# Antibody recognition of a helical surface on a DNA ligase

The target is a DNA ligase, or possibly one domain of it, from the class of enzymes that seal breaks in the DNA backbone. The site is mostly helical, with nonpolar side chains lying among several arginines. The binder is an antibody Fv, and its heavy and light chains are each numbered sequentially. No binding measurements enter this account, and every structure and effect is a prediction.

Target sequence: MNRDLAYALIERRRRQILVHSILYYKLDRPLIADHVYDKWAQELIRLQTDYPDIAAHVGYHDEAFQSFTSSTGFDLPLDDPAANRVARDLLTYSERTTK

Starting Fv: VH: QVQLVQSGAEVKKPGSSVKVSCKASGGSVSDYIISWVRQAPGQGLEWMGWILDLFLMKNYAQKFQGRVIITADESSNTAYMELNSLKSEDTAVYYCAKSGPDENDPVWVDLRSPLAIWGQGTMVTVSS VL: DIVLTQTPLSLPVSLGDQASISCRSSQSLLDEDGNNLLHWYLQKPGQSPKLLIYKASNRASGVPDRFSGSGSGTDFTLKISRVEAEDLGVYFCSQTFLGSPITFGAGTKLELK

Structure prediction before any mutation:
């Protein structure tokens, strides 16, 4: 995998994992199936293991995600204001569009 | 810098379908909120829906629900809008647009952002 | 749906004039963070819309300072301090208030007298 692609995918998986961890653990309103979350989490752990120099310098919760080694989002920064805004906004659209 | 380039003009018969493409450069289409907006000749702008593939979310305007399918393909870095059961009143220019911010930093998605970057438009003419 | 009413629909000007365009929303566009989710676009003939002003008063990158936006809640104004030829076209307001479909005003055509 080229390094620019690894950088982009690590960043994407971190954003996916943080927002869905907030939905699951804080809001008790998951928007994706557990197996989808688990697949993204395992891929993120693998990427960060394979590219540790990239993972240290992504610029999105670098320290918090360095300790993300067990595919559980419970210890992530679930109080991040921007991620919470996205999570709550996604819920608003989900509740309207599923009707 | 992000750019959106759309497929070429199309002439269609009533009852058929059209699929317009929107290829992104300078970033990944799957990280963006991509909206589709149309404009009938001499008329205003009409939002059709958006896709945010990052979080597996789509939202369609009620008027188009059941006729429109918006998708994104990460491998080709392209978003698509398919409109089915075409009628003459579907004759319009179709735009894809990326929600802001205006900068090249895609670090954070904001569902409340304006449509900052627009494709060049695709004319779809529906006539018998 | 949130209805945006623009006035005037046509605004004839001479170059160098000040221009003022109004957009009124059927409900408040002020969110819980204090942002007014109202945006302004310019569409020049034969072109796609371009973002001018976002969140009521913020100029987009590269937009000249002769453009200014103001207003809050339901009433918003776009002003052009000295109209130039490149400013001619159709101006749209638009809103991105959460939970509602994105909507646009009908447009205001800025044109020479």
């Amino acid at each position: 995998m080229n390094r620019d692609l690894a950088y982009a995918l690590i960043e994407r998986r971190r954003r996916q994992i943080l927002v869905h961890s907030i939905l699951y653990y804080k809001l008790d309103r998951p928007l994706i199936a557990d197996h989808v979350y688990d697949k993204w989490a395992q891929e993120l752990i693998r990427l960060q293991t394979d590219y540790p120099d990239i993972a240290a310098h992504v610029g999105y919760h670098d320290e918090a995600f360095q300790s993300f080694t067990s595919s559980t989002g419970f210890d992530l920064p679930l109080d991040d204001p921007a991620a919470n805004r996205v999570a709550r906004d996604l819920l608003t659209y989900s509740e309207r569009t599923t009707k | 810098q992000v750019q959106l380039v759309q497929s070429g003009a199309e002439v269609k018969k009533p009852g058929s379908s059209v699929k317009v493409s929107c290829k992104a450069s300078g970033g990944s289409v799957s990280d963006y909120i991509i909206s589709w907006v149309r404009q009938a000749p001499g008329q205003g702008l009409e939002w059709m829906g958006w896709i945010l593939d990052l979080f597996l979310m789509k939202n369609y305007a009620q008027k188009f629900q059941g006729r429109v399918i918006i998708t994104a393909d990460e491998s080709s870095n392209t978003a698509y809008m398919e409109l089915n059961s075409l009628k003459s009143e579907d004759t319009a220019v179709y735009y894809c647009a990326k929600s802001g911010p205006d900068e090249n930093d895609p670090v954070w998605v904001d569902l409340r952002s304006p449509l900052a970057i627009w494709g060049q438009g695709t004319m779809v003419t529906v006539s018998s | 749906d949130i209805v945006l009413t623009q006035t005037p629909l046509s605004l004839p000007v001479s170059l160098g004039d000040q221009a003022s365009i109004s957009c009124r929303s059927s409900q408040s566009l002020l969110d819980e963070d204090g942002n007014n989710l109202l945006h302004w676009y310019l569409q020049k003939p034969g072109q796609s819309p371009k973002l001018l002003i976002y969140k009521a008063s913020n100029r987009a990158s590269g937009v000249p300072d002769r453009f200014s936006g103001s207003g809050s809640g339901t009433d918003f104004t776009l002003k052009i301090s000295r109209v130039e030829a490149e400013d001619l076209g159709v101006y749209f307001c638009s809103q991105t208030f959460l939970g509602s479909p994105i909507t646009f005003g009908a447009g205001t055509k800025l044109e020479l007298k």

In the starting model, heavy CDR2 lies across target Q16, V19, W40 and L90, and heavy CDR3 reaches target R15 and the helix bearing R85, V86 and D89. Light CDR3 meets that helix farther along, at T92, Y93 and R96. Each variant is made from, and compared with, the best design so far, called the parent sequence.

## Heavy CDR2 and CDR3 against the helices

The first variant, heavy F55→M + K58→R + R112→D + light S100→T, underperforms in silico. Methionine keeps the hold of heavy F55 on target Q16, V19 and L90 but misses V86, and heavy M57 loses target Y93. At heavy 112, a salt bridge to target D89 is traded for one to R85, while the other two positions have little contact before or after. Thinner nonpolar packing may contribute, but the changes cannot be judged separately.

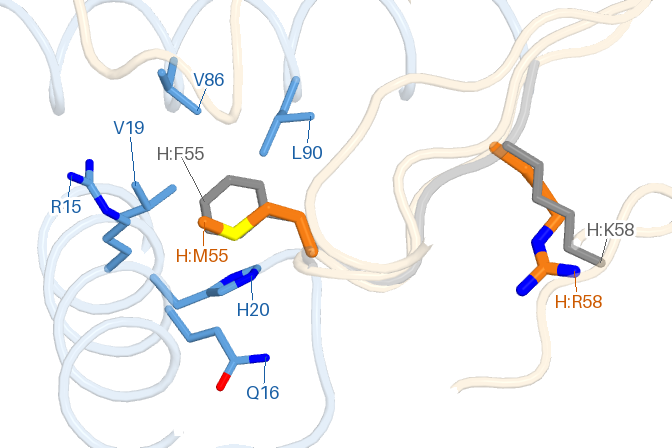
Heavy F55→M and K58→R near target Q16, V19, V86 and L90, with old side chains in gray, new ones in orange and target residues in blue. Here and below, any dashes link polar atoms that lie close in one sampled model; the description keeps to bonds found in a majority of the models.

With heavy S28→D + L52→E + L54→I + F55→H, predicted binding is reduced. Heavy D28 turns a hydrogen bond with target R12 into a salt bridge, and heavy H55 hydrogen-bonds to target H20. However, H55 leaves target Q16 and V86, heavy I54 keeps only its backbone bond to Q16, and light L98 loses its packing. Heavy E52 also puts a charge at the edge of nonpolar target L90. The new polar bonds apparently fail to repay these costs.

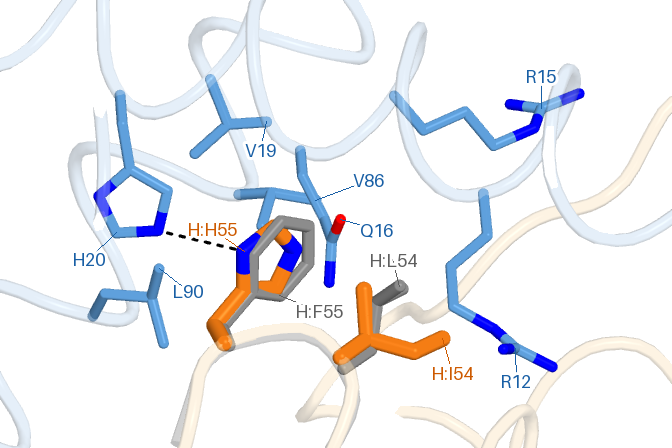
Heavy F55→H and L54→I with target R12, Q16, V19, H20 and L90.

Heavy R112→K, in CDR3, brings a predicted loss. The arginine lies along target R85 and forms a salt bridge with D89, whereas lysine makes no lasting contact, and the bridge from light D33 to target R85 also disappears. Since the charge is the same, the likely difference is arginine's flat guanidinium group, which can pair with a carboxylate while resting against another arginine.

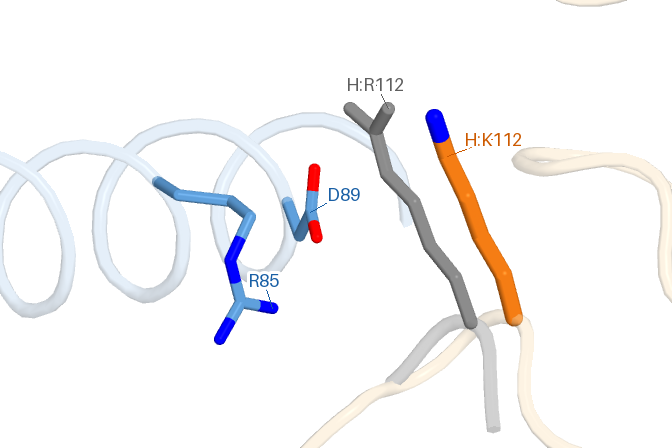
Heavy R112→K beside target R85 and D89.

Heavy L54→R is strongly disfavored by the calculation. Leucine rests against target R12 and Q16, with a backbone hydrogen bond to Q16. The variant yields no reliable model of the complex, so its contacts are unknown, but a positive charge so near target R12 and R15 is plausibly repelled. The starting Fv remains the parent sequence.

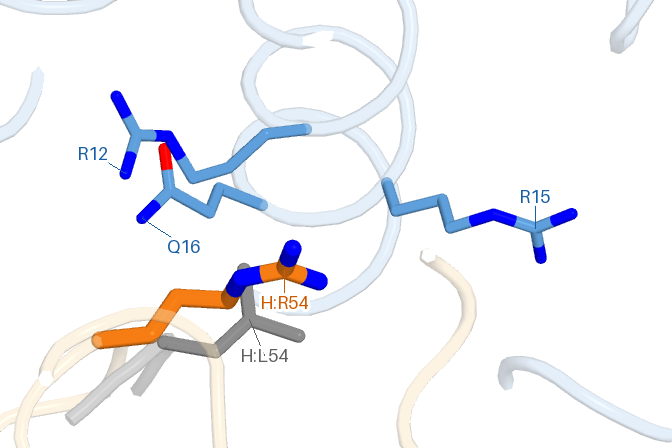
Heavy L54→R near target R12, R15 and Q16.

## Light CDR3 beside target Y93

Light G99→Q leaves predicted binding essentially unchanged. The glycine's backbone hydrogen bond to target R96 goes, and glutamine only grazes T92 and R96. Heavy N59 and the backbone of light L98 bond to R96 instead, while heavy M57 loses target Y93. These exchanges seem to cancel, and glycine is kept.

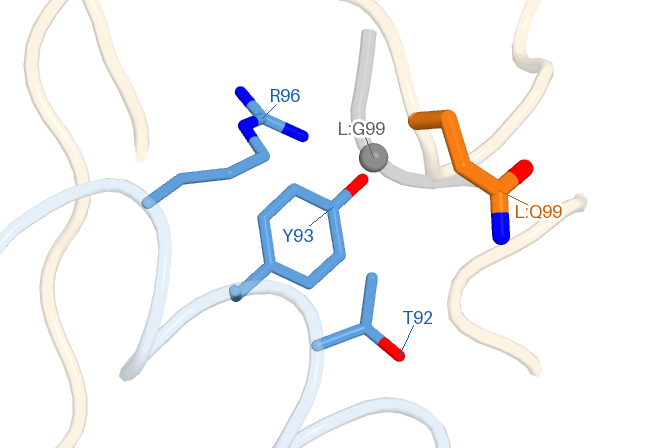
Light G99→Q beside target T92, Y93 and R96.

For light L98→I, the result is a predicted gain. Both isomers lie against target D89, T92 and Y93, so the contacts do not explain the difference. Branching closer to the backbone may steady the loop or fit the helix more closely. Light I98 enters the parent sequence.

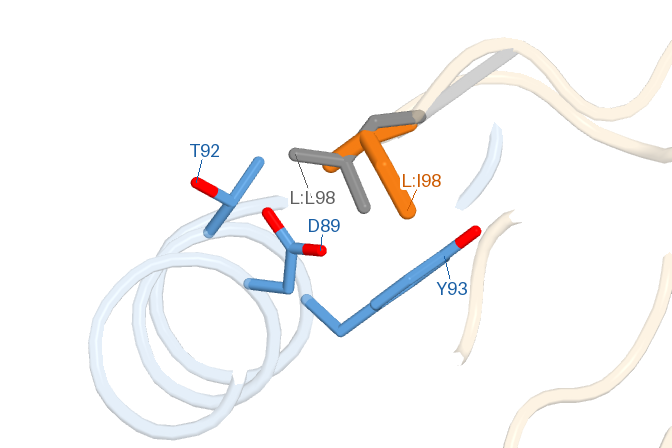
Light L98→I against target D89, T92 and Y93.

## The heavy-chain surface facing target R15 and V86

Predicted binding is reduced by heavy F55→V. In the parent sequence, the ring spans target R15, Q16 and V19 on one helix and V86 and L90 on another. Valine reaches only L90, and light I98 also loses target T92. This isolated change suggests that a nonpolar side chain is not enough here unless it has the size and shape to bridge the helices.

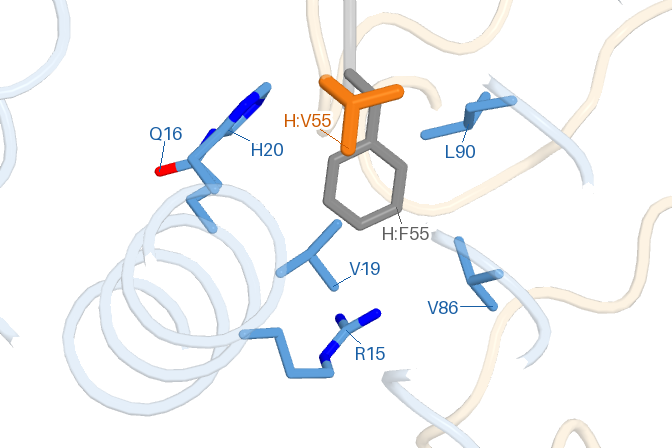
Heavy F55→V among target R15, Q16, V19, V86 and L90.

Heavy D31→W + F55→R + M57→I + W108→L produces a large predicted loss. Heavy W31 gives up a salt bridge with target R12 to lie along L5, A8, L9 and R12. Heavy R55 makes no stable contact, nor does L108, whose tryptophan had covered target R15, Y60, A82, A83 and V86. Heavy I57 keeps target L90 but not S94.

The Fv shifts, parting heavy L54 from target R12 and Q16 and bringing heavy D53 against target Q16 and W40. Removing two central rings is a likely cause, though no single change can be blamed.

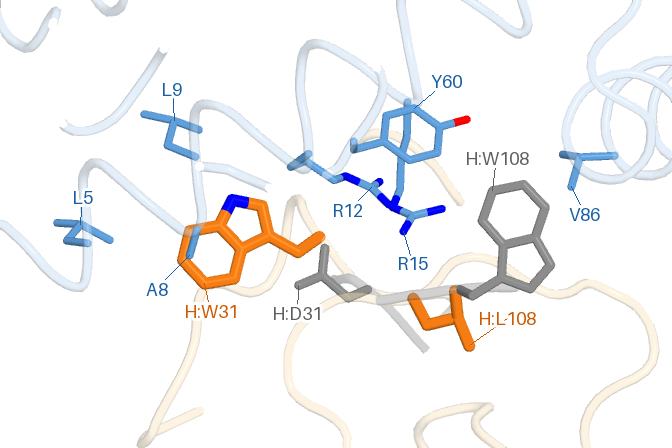
Heavy W108→L and D31→W with target L5, A8, L9, R12, R15, Y60 and V86.

## The light chain near target R96 and R85

Light S100→R scarcely alters predicted binding. Serine only brushes target Y93, and arginine brings a like charge near target R96. A flexible side chain at this edge may be solvated well enough to soften the repulsion. The change is not retained.

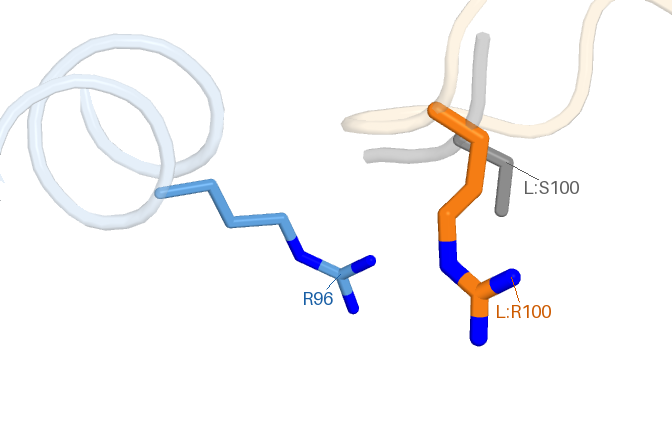
Light S100→R near target R96.

The calculation is similarly indifferent to light D33→W, in CDR1. A salt bridge to target R85 gives way to a ring lying against the same arginine, and the backbone of light G99 gains a hydrogen bond to target Y93. The bridge thus appears replaceable, although aspartate stays in the parent sequence.

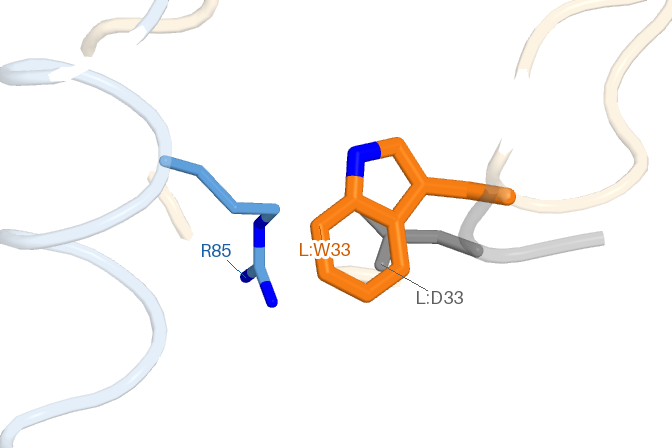
Light D33→W beside target R85.

## Around target D89 and L90

Heavy F55→L + L111→K + light I98→L + P101→Q underperforms by a wide margin in silico. No dependable pose emerges, so only the old contacts offer clues. The variant removes the ring between the helices, undoes the earlier change at light 98, and puts a charge where heavy L111 lay against target D89 and L90. Light P101 had no lasting contact. Disruption of the nonpolar center is a reasonable inference.

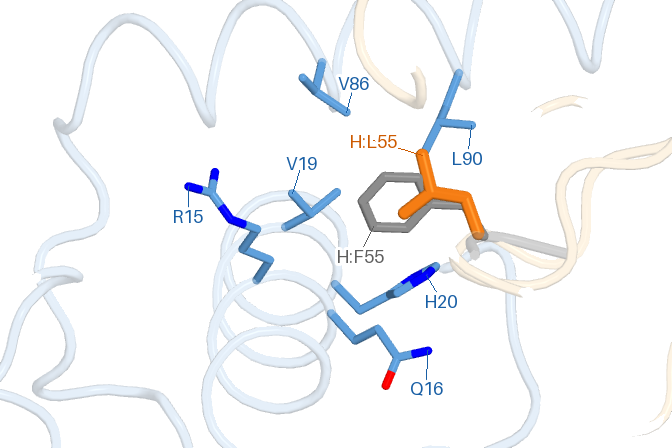
Heavy F55→L near target R15, Q16, V19, V86 and L90.

For heavy S28→D + F55→I + N59→T + R112→T, predicted binding is sharply reduced. Heavy D28 again bridges to target R12, and heavy T59 preserves contact with target Y93. Heavy I55 touches target H20 and L90, bonding to H20 through its backbone, but abandons R15, Q16, V19 and V86. Heavy T112 loses target R85 and D89, and heavy W108 loses target A82. The result agrees with the single changes at heavy 55 and 112, though their shares here are unknown.

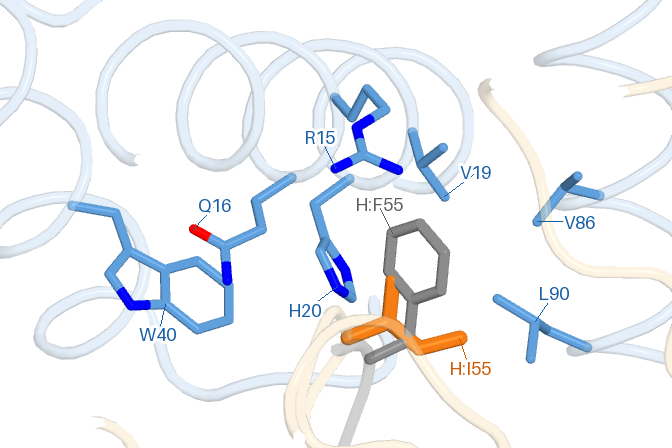
Heavy F55→I among target Q16, V19, H20, W40, V86 and L90.

## The rim of the site

Light P101→D is favored by the calculation. Proline at this CDR3 position makes no persistent contact, whereas aspartate forms a salt bridge with target R96. The benefit probably comes from adding a complementary charge without sacrificing an existing contact. The parent sequence now carries light I98 and D101.

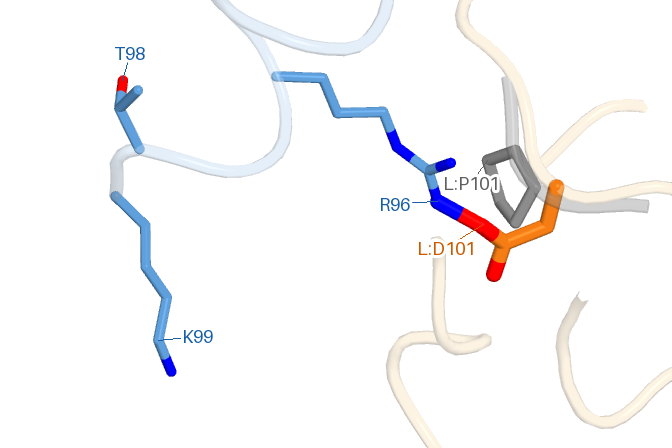
Light P101→D with target R96, T98 and K99.

Predicted binding is about the same with light G34→E. Neither residue engages the target, although heavy V107 gains contact with target R15 elsewhere. An added acid seems to offer little without a partner in reach, and the parent sequence keeps glycine.

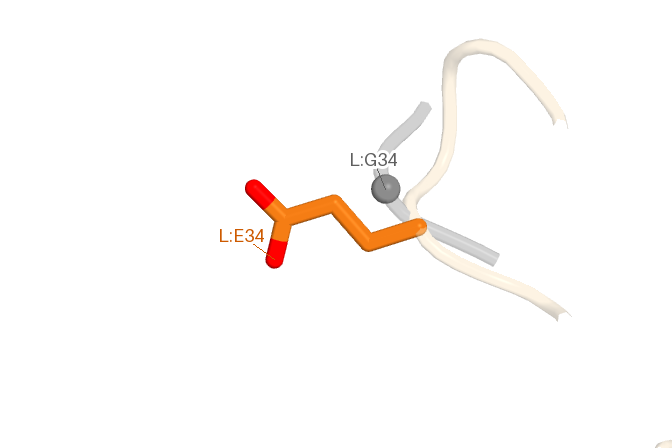
Light G34→E, with no target residue close enough to be drawn.

Heavy L54→W + L56→K + V107→Y + light D33→T outperforms the parent sequence in silico. Heavy W54 preserves the leucine's contacts and backbone bond while extending to target R15. Heavy Y107 lies against target Y7, E11 and R15, where valine only skimmed the surface. Heavy K56 moves from target W40 to I32, and heavy F55 exchanges target R15 and V86 for H20, L23 and I32. Light T33 gives up the bridge to target R85, and light E32 no longer sits near the like charge of target D89.

Aromatic rings suit arginine-rich surfaces because they can cover both the aliphatic stem and the charged tip. That may explain the gain, but none of these changes is tested alone. All are carried forward.

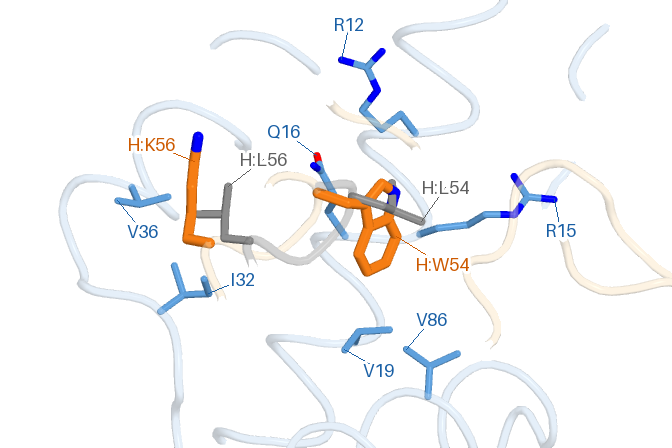
Heavy L54→W and L56→K with target R12, R15, Q16, V19, I32 and V36.

## The assembled interface

The best design overall combines heavy L54→W + L56→K + V107→Y + light D33→T + L98→I + P101→D. It shows a large predicted gain over the starting Fv, and its interface is modelled with confidence.

Final Fv: VH: QVQLVQSGAEVKKPGSSVKVSCKASGGSVSDYIISWVRQAPGQGLEWMGWILDWFKMKNYAQKFQGRVIITADESSNTAYMELNSLKSEDTAVYYCAKSGPDENDPYWVDLRSPLAIWGQGTMVTVSS VL: DIVLTQTPLSLPVSLGDQASISCRSSQSLLDETGNNLLHWYLQKPGQSPKLLIYKASNRASGVPDRFSGSGSGTDFTLKISRVEAEDLGVYFCSQTFIGSDITFGAGTKLELK

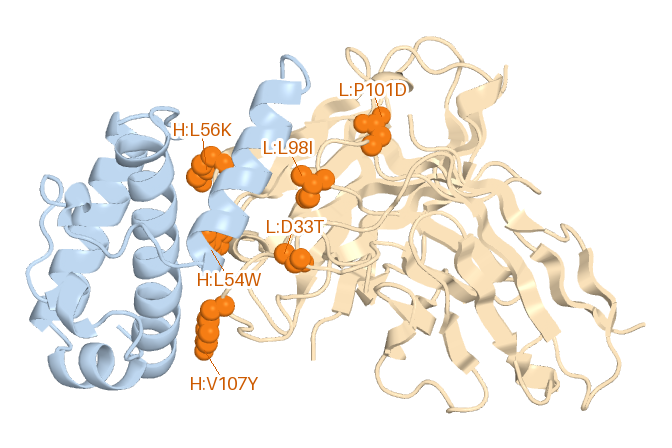
The whole final complex, with the target in pale blue, the Fv in pale orange and side chains that differ from the start as orange spheres.

## What this target asks of a binder

The predictions favor a nonpolar center with large rings. Heavy F55 fills the space among target Q16, V19, H20, L23 and L90, and every variant replacing it underperforms, although only valine is tested alone. Heavy W108 covers target R15, A82, A83 and V86. Heavy W50, M57 and L111 gather around target Y93, as does light 98, where isoleucine is preferred to leucine. Heavy W54 and Y107 extend aromatic cover around target R15, but are supported only as part of a combined change.

Around this center, the models favor well-placed charge pairs. Heavy R112 meets target D89, a role lysine does not fill, and light D101 meets target R96. In the final model, heavy D31 and E74 also pair with target R12, heavy D105 with R15, and heavy D110 with R85. Light 33, 34, 99 and 100 tolerate the substitutions tried.

The calculations argue against arginine at heavy 54, against replacing heavy R112, and against trading the central rings for smaller or charged side chains, even when new polar bonds form nearby.